The binder covers a patch of strands and adjoining loops on an insect (Neoptera) U2A'/phosphoprotein 32 family A C-terminal domain-containing protein, where tryptophan and tyrosine rings lie among serines and charged side chains. It is an 88-residue minibinder that meets this surface mainly with its first helix. All structures and binding effects described here are computed, and none has been tested at the bench.

Target sequence: MAKRLTEEMVIARTKISDLSKIKRLNCWGSELVDVSLLRRIPNVEVLSLSINKIDTLVDFQFCKRLEELYIRQNDIRNLHEVVYLQNLTNLKNLWLGENPCCNTDGYRLAVIKALPQLQKLDNVAITQEELRDSQRRGKALCHPEDAHEESEEEYVAEVA

Starting binder: NNPGESLTEVPEQALAAMTRIARMKKQFGKSPRMKLLFAIGLSLFIAAASTEDKKEAQKLLAQLQKVVEAAKEEAKKQLAEQKKKKKN

Modelled complex:
Amino acid sequence: MAKRLTEEMVIARTKISDLSKIKRLNCWGSELVDVSLLRRIPNVEVLSLSINKIDTLVDFQFCKRLEELYIRQNDIRNLHEVVYLQNLTNLKNLWLGENPCCNTDGYRLAVIKALPQLQKLDNVAITQEELRDSQRRGKALCHPEDAHEESEEEYVAEVA
Amino acid sequence: NNPGESLTEVPEQALAAMTRIARMKKQFGKSPRMKLLFAIGLSLFIAAASTEDKKEAQKLLAQLQKVVEAAKEEAKKQLAEQKKKKKN
């Protein structure tokens, strides 16, 4: 069973019952997969979600005031997922290390290129040289657009 | 006070350090010294993650990082001893 971030968990951890007033949330080590509740926490500035089983960054795009995201040791496989964070203009500190996507060749420069607003990645400050290098030789990432998975049967039915 | 404002970069750094020690303890946990280093590291991690004083938390993190280095030295020693046993 995929574990879901619930309102009860959030209230217990923050002692704030109005989700719109939450600025900081720590739910590390909670075996979480589904964090769609974050869509109802739009004013959060710091999220600590290290050591969980989160496999997509789609829900974080709704946290428009997010400044720091700690998501080390999760299950993000597709590096293109970081594109969901592009419009988080306040995001300055990202810890994405120890996710499967980190094994991608050119990982660091690709993330820096996709998220030029960052000041620190994986606990290492981003230098002006790295920012320049990312523009020149960083692998371009594209929006993982379609959240809908289509079956092969739909393809065949269309032909019929 | 805002109870939800206790999140800092230092607790995340301490968690990462403690994760490294736990991995080495899993691999070399029969070593009495590795067991001791794990217990010391856990105590330092809990203190660093729960302290609201940033200067004190940074001091505790530095001590925890020294435990990481000691655990790395012990892991090297255990690997060398394993190689000697295979050779003999």
């Amino acid at each position: 069973m995929a574990k879901r971030l619930t309102e009860e968990m959030v209230i217990a951890r923050t002692k704030i019952s109005d989700l719109s007033k939450i600025k900081r949330l720590n739910c590390w080590g909670s075996e979480l997969v589904d964090v769609s509740l974050l869509r109802r926490i739009p004013n959060v500035e710091v999220l600590s979600l290290s050591i969980n089983k989160i496999d997509t960054l789609v829900d974080f795009q709704f946290c428009k005031r997010l400044e720091e995201l700690y998501i080390r040791q999760n299950d993000i496989r597709n590096l293109h997922e970081v594109v969901y964070l592009q419009n988080l203009t306040n995001l300055k500190n990202l810890w994405l290390g120890e996710n499967p996507c980190c094994n991608t060749d050119g990982y660091r420069l690709a993330v820096i290129k996709a998220l030029p607003q960052l000041q620190k990645l994986d606990n290492v400050a981003i230098t002006q040289e790295e920012l320049r290098d990312s523009q020149r030789r960083g692998k371009a990432l594209c929006h993982p657009e379609d959240a809908h998975e289509e079956s092969e049967e739909e393809y065949v039915a269309e032909v019929a | 006070n805002n109870p939800g404002e206790s999140l800092t970069e230092v607790p995340e750094q301490a968690l990462a350090a403690m994760t490294r020690i736990a991995r080495m303890k899993k691999q070399f946990g029969k070593s009495p010294r590795m067991k001791l280093l794990f217990a010391i590291g856990l105590s330092l991690f809990i203190a660093a993650a729960s302290t609201e004083d940033k200067k004190e938390a940074q001091k505790l993190l530095a001590q925890l990082q020294k435990v990481v280095e000691a655990a790395k030295e012990e892991a090297k020693k255990q690997l060398a001893e394993q190689k000697k046993k295979k050779k003999n």

Each mutant is made from, and compared with, the best binder so far, called the parent. Target residues are marked as such, and all others belong to the binder.

A16E, in helix 1, improves predicted binding and gives the new parent. Like alanine, the glutamate rests against target R72 and W95, and F45 in helix 2 now meets target W28. The acid could complement target R72, but it also sits near the like charge of target E98, so the source of the gain is uncertain.

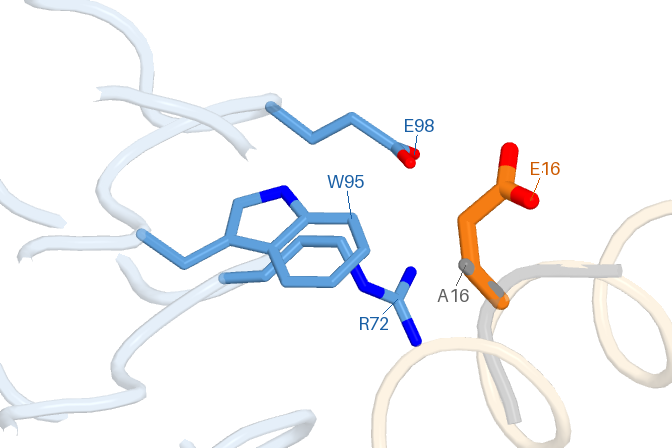
A16E with target R72, W95 and E98, showing the old side chain in gray, the new one in orange and target residues in blue. Throughout, dashed lines are the polar contacts of just the one model drawn; only those that persist from model to model count as bonds in the text.

The helix 1 mutant T19R/R23K underperforms badly in silico. In the parent, T19 only grazes target I51, R72 and Q73, while R23 hydrogen-bonds to target Q73 and forms a salt bridge with target E98. The mutant cannot be placed reliably on the target. An arginine at 19 might crowd or repel target R72, but the two mutations cannot be judged separately.

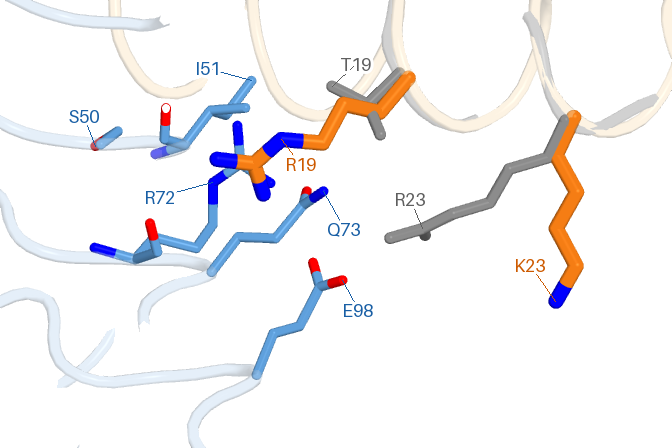
T19R and R23K, laid onto the parent's pose, with target I51, R72, Q73 and E98.

P11Q is computed to be favorable and is carried forward. Both residues lie against target W28, but with glutamine, E9 also contacts target Y70 and E12 gains a hydrogen bond to target W28. Removing proline may let helix 1 settle differently, and the length of glutamine may suit the neighboring ring.

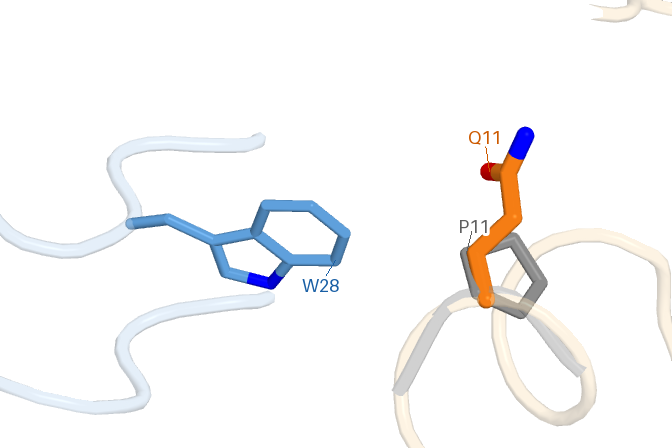
P11Q beside target W28.

With E16W, predicted binding is essentially unchanged, and the parent keeps glutamate. Tryptophan retains the contacts with target R72 and W95 and leans on target E98 without the charge conflict. The added bulk and the removal of that conflict bring no net benefit.

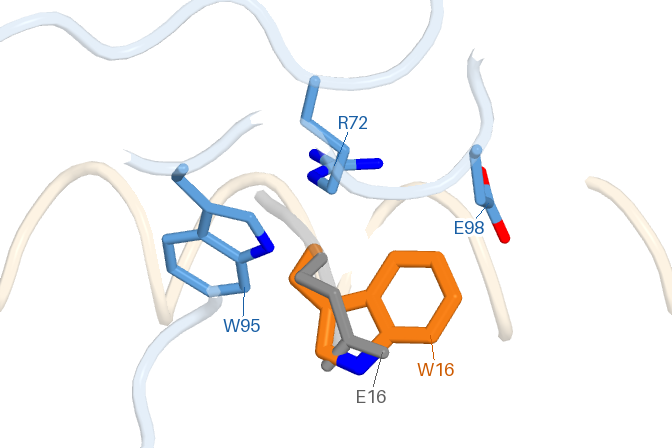
E16W with target R72, W95 and E98.

The modelled interaction gets weaker with T8S in helix 1 and F45T in helix 2. Serine, lacking threonine's methyl group, keeps target Y70 but loses target V46. Position 45 lets go of target W28, as do Q11 and E12, although T19 gains a hydrogen bond to target Q73. Lost nonpolar contact is a likely cost, and either mutation could be responsible.

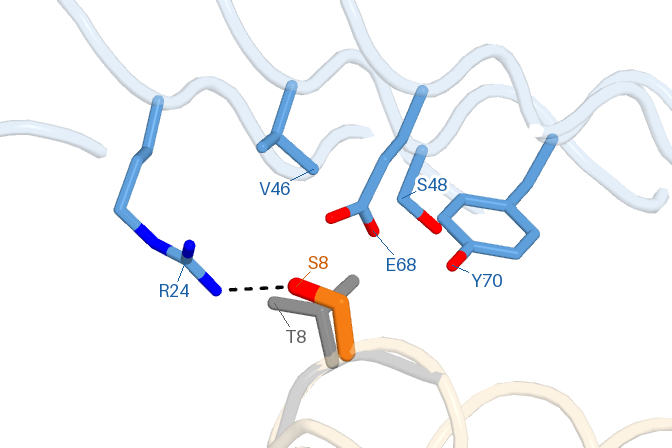
T8S with target V46, Y70 and nearby residues.

P3E/E9A outperforms the parent in silico, and both mutations are kept. Position 3, in the N-terminal loop, has no lasting target contact before or after. In helix 1, alanine gives up E9's hydrogen bond to target N93 and salt bridge with target K120, and only brushes target E68 and Y70. E5 now pairs with target K120 instead. This handover may suit the loop, though neither mutation is tested alone.

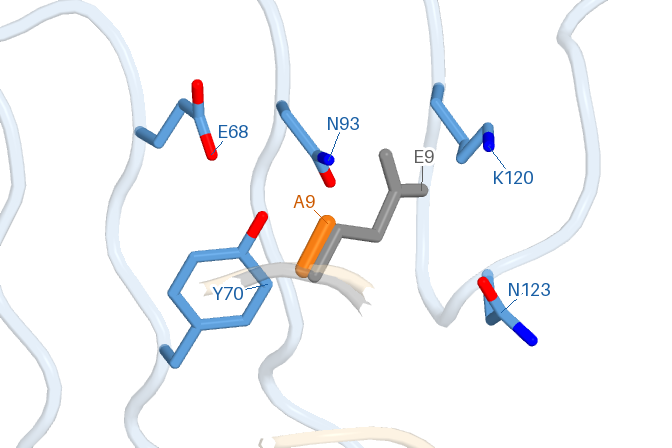
E9A with target E68, Y70, N93 and K120.

Predicted binding is sharply reduced by T8F/R23K. Phenylalanine keeps target V46 and spreads across target R24, L25, N26 and S48, but leaves target Y70. Lysine preserves the salt bridge with target E98 and loses the hydrogen bond to target Q73. Either loss may matter, and touching more of the target does not by itself make a better design.

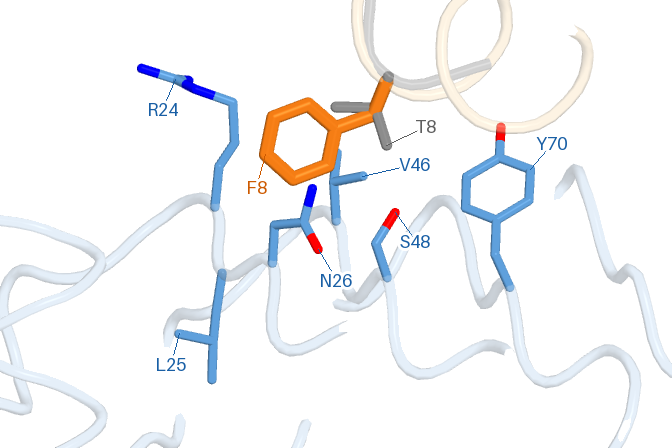
T8F with target R24, L25, N26, V46, S48 and Y70.

A9V/Q11L, both in helix 1, is computed to be strongly unfavorable. Valine sits more firmly on target Y70 than alanine does, and leucine still meets target W28. Elsewhere, S6 loses its hydrogen bond to target E68, and F45 and A49 of helix 2 come away from target W28. The branched side chains may shift the binder at their neighbors' expense, with the share of each unknown.

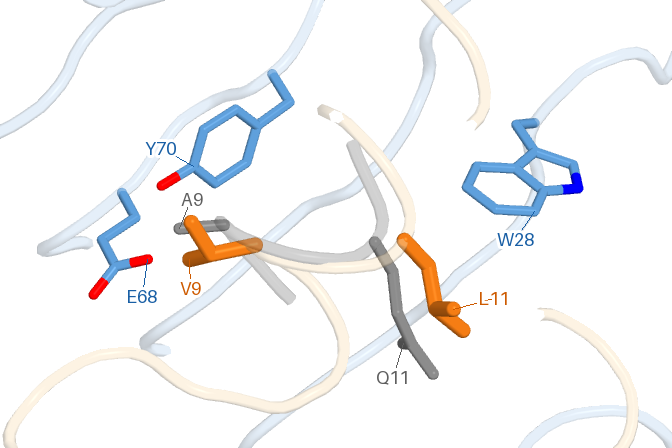
A9V and Q11L with target W28, E68 and Y70.

E12I makes the modelled interaction much weaker. The parent's glutamate extends from helix 1 among target W28, Y70 and W95 to hydrogen-bond with target S48 and S50. No dependable bound arrangement emerges for the mutant. Isoleucine cannot accept hydrogen bonds, so it would probably leave the serine hydroxyls without a partner in this otherwise aromatic site.

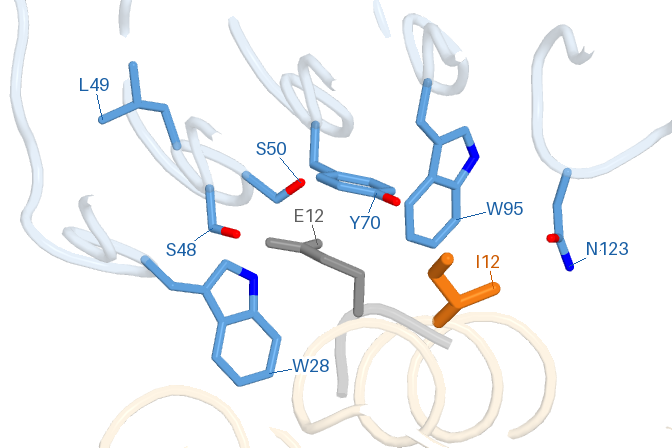
E12I with target W28, S48, S50, Y70 and W95.

E16Q reduces predicted binding. The amide stays against target R72 and W95 and removes the like charge near target E98, while E12 regains a hydrogen bond to target W28 that was lost with P3E/E9A. These changes look harmless or helpful and do not explain the result.

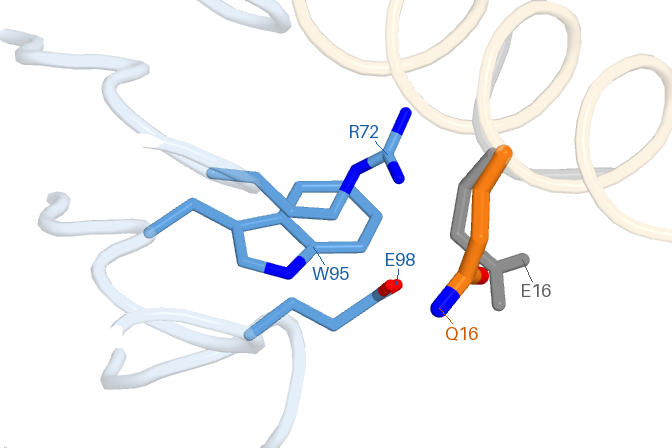
E16Q with target R72, W95 and E98.

The reversion E16A leaves predicted binding about the same, so E16 stays. Alanine keeps target W95 and sheds both the contact with target R72 and the charge conflict with target E98. Glutamate's earlier advantage over alanine apparently depends on the surrounding sequence, which has since changed.

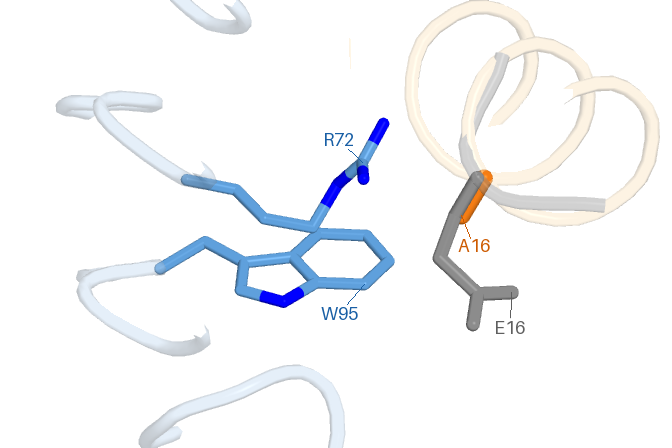
E16A with target R72 and W95.

Q11N underperforms in silico. Asparagine offers the same amide on a side chain one carbon shorter and still touches target W28, but A49 loses contact with that ring. Glutamine's reach may help both helices fit around the tryptophan.

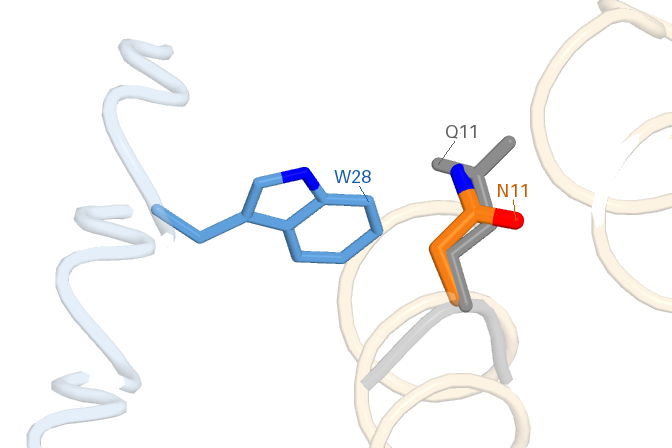
Q11N beside target W28.

E16L is computed to be unfavorable. Leucine contacts target R72 and W95 as glutamate does, with no charge to oppose target E98. Since small alanine and large tryptophan are both tolerated, neither size nor loss of charge accounts for the decline.

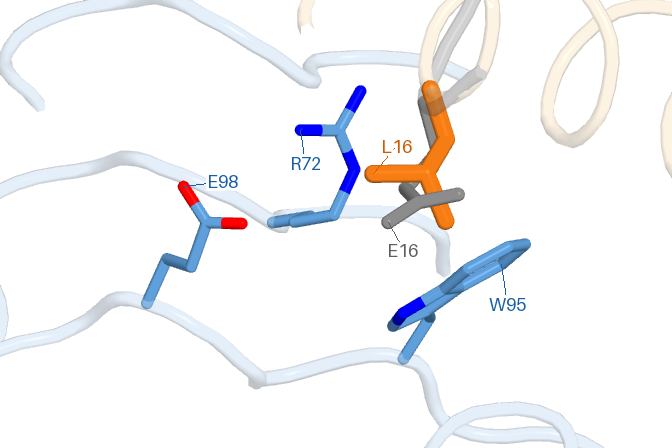
E16L with target R72, W95 and E98.

With L15F, in helix 1, the modelled interaction weakens. Phenylalanine keeps leucine's contacts with target W28 and I51 and adds target S50, and E12 picks up the hydrogen bond to target W28. The rigid ring may be too bulky beside a serine that E12 also engages, although no contact is lost.

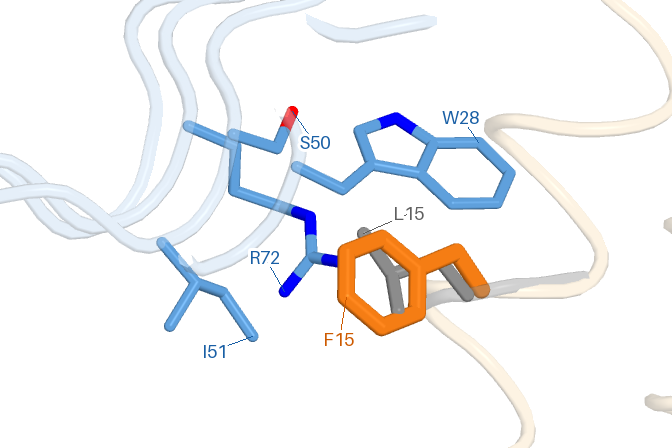
L15F with target W28, S50, I51 and R72.

S6F, in the N-terminal loop, greatly reduces predicted binding. Serine's hydrogen bond to target E68 disappears, and phenylalanine finds no stable partner. E5 leaves target K120 for target V46, close to the acidic target residues E45 and E67. Q13 also loses its hydrogen bond to target N123, and A49 its contact with target W28. The small hydroxyl side chain appears to hold the loop in position.

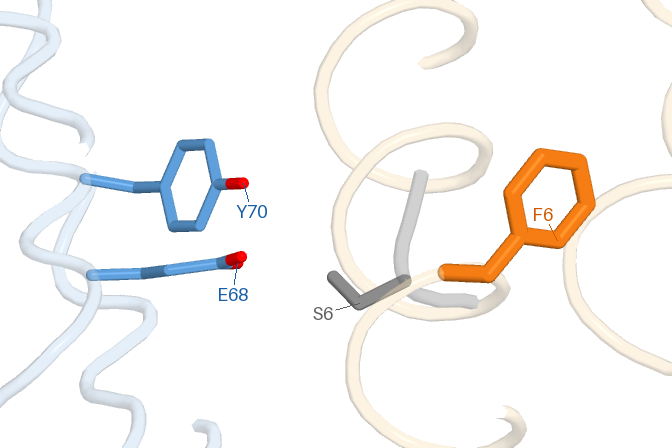
S6F with target E68 and Y70.

T8R/F45Y underperforms the parent in silico. Arginine preserves the contacts with target V46 and Y70, but tyrosine only skims target W28, and Q11, E12 and A49 no longer rest against that ring. This echoes T8S/F45T and suggests that the fit around target W28 is easily disturbed, though again both positions change at once.

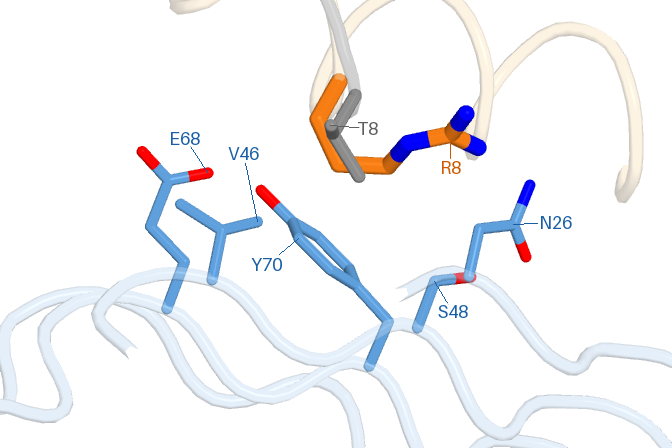
T8R with target V46, Y70 and nearby residues.

E12Q is computed to be highly unfavorable. Glutamine reproduces glutamate's contacts with target W28, Y70 and W95 and its hydrogen bonds to target S48 and S50, so the contacts alone do not explain the drop. Together with E12I, it suggests a need for the carboxylate itself, which generally accepts stronger hydrogen bonds than a neutral amide.

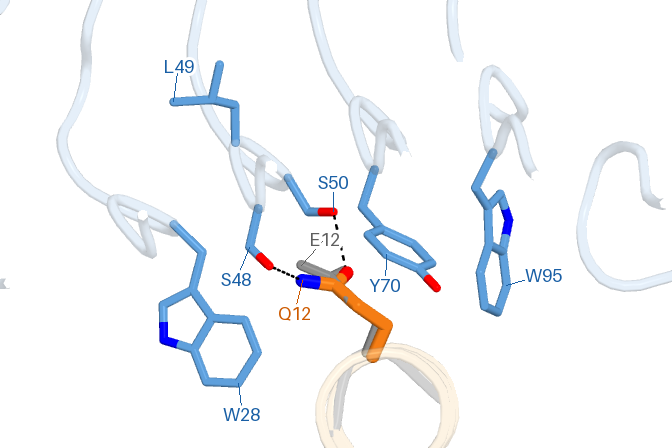
E12Q with target W28, S48, S50, Y70 and W95.

The best design overall carries P3E, E9A, P11Q and A16E. Its predicted binding is far better than that of the starting binder, and its interface is modelled with confidence.

Final binder: NNEGESLTAVQEQALEAMTRIARMKKQFGKSPRMKLLFAIGLSLFIAAASTEDKKEAQKLLAQLQKVVEAAKEEAKKQLAEQKKKKKN

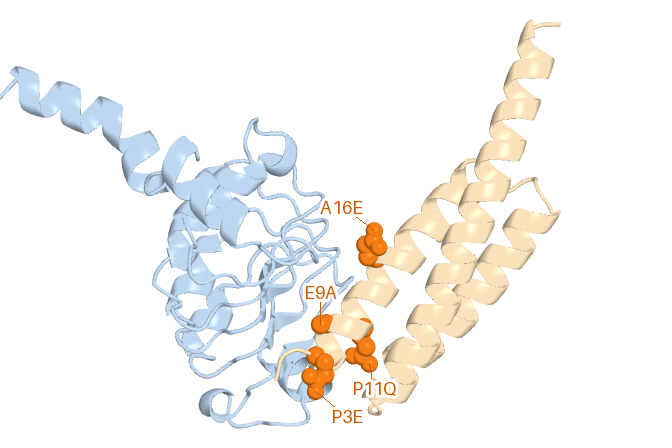
The final complex, with the target in pale blue, the binder in pale orange and side chains that differ from the start as orange spheres.

Against this target, the predictions favor a glutamate at 12 that reaches between the aromatic rings to target S48 and S50. They also favor enclosing target W28 with glutamine at 11, leucine at 15, and F45 and A49 from helix 2. Toward the N-terminus, the preferred arrangement has serine at 6 bonded to target E68, threonine at 8 spanning target V46 and Y70, and E5 paired with target K120, with a small residue at 9. The best design also retains Q13 against target W95 and N123, and R23 against target Q73 and E98, though neither is varied alone. Position 16 does about equally well with glutamate, alanine or tryptophan, and less well with glutamine or leucine.

The predictions argue against neutral residues at 12, phenylalanine at 6 or 15, a shorter amide at 11, and combinations that pull side chains off target W28, even when they add contacts elsewhere.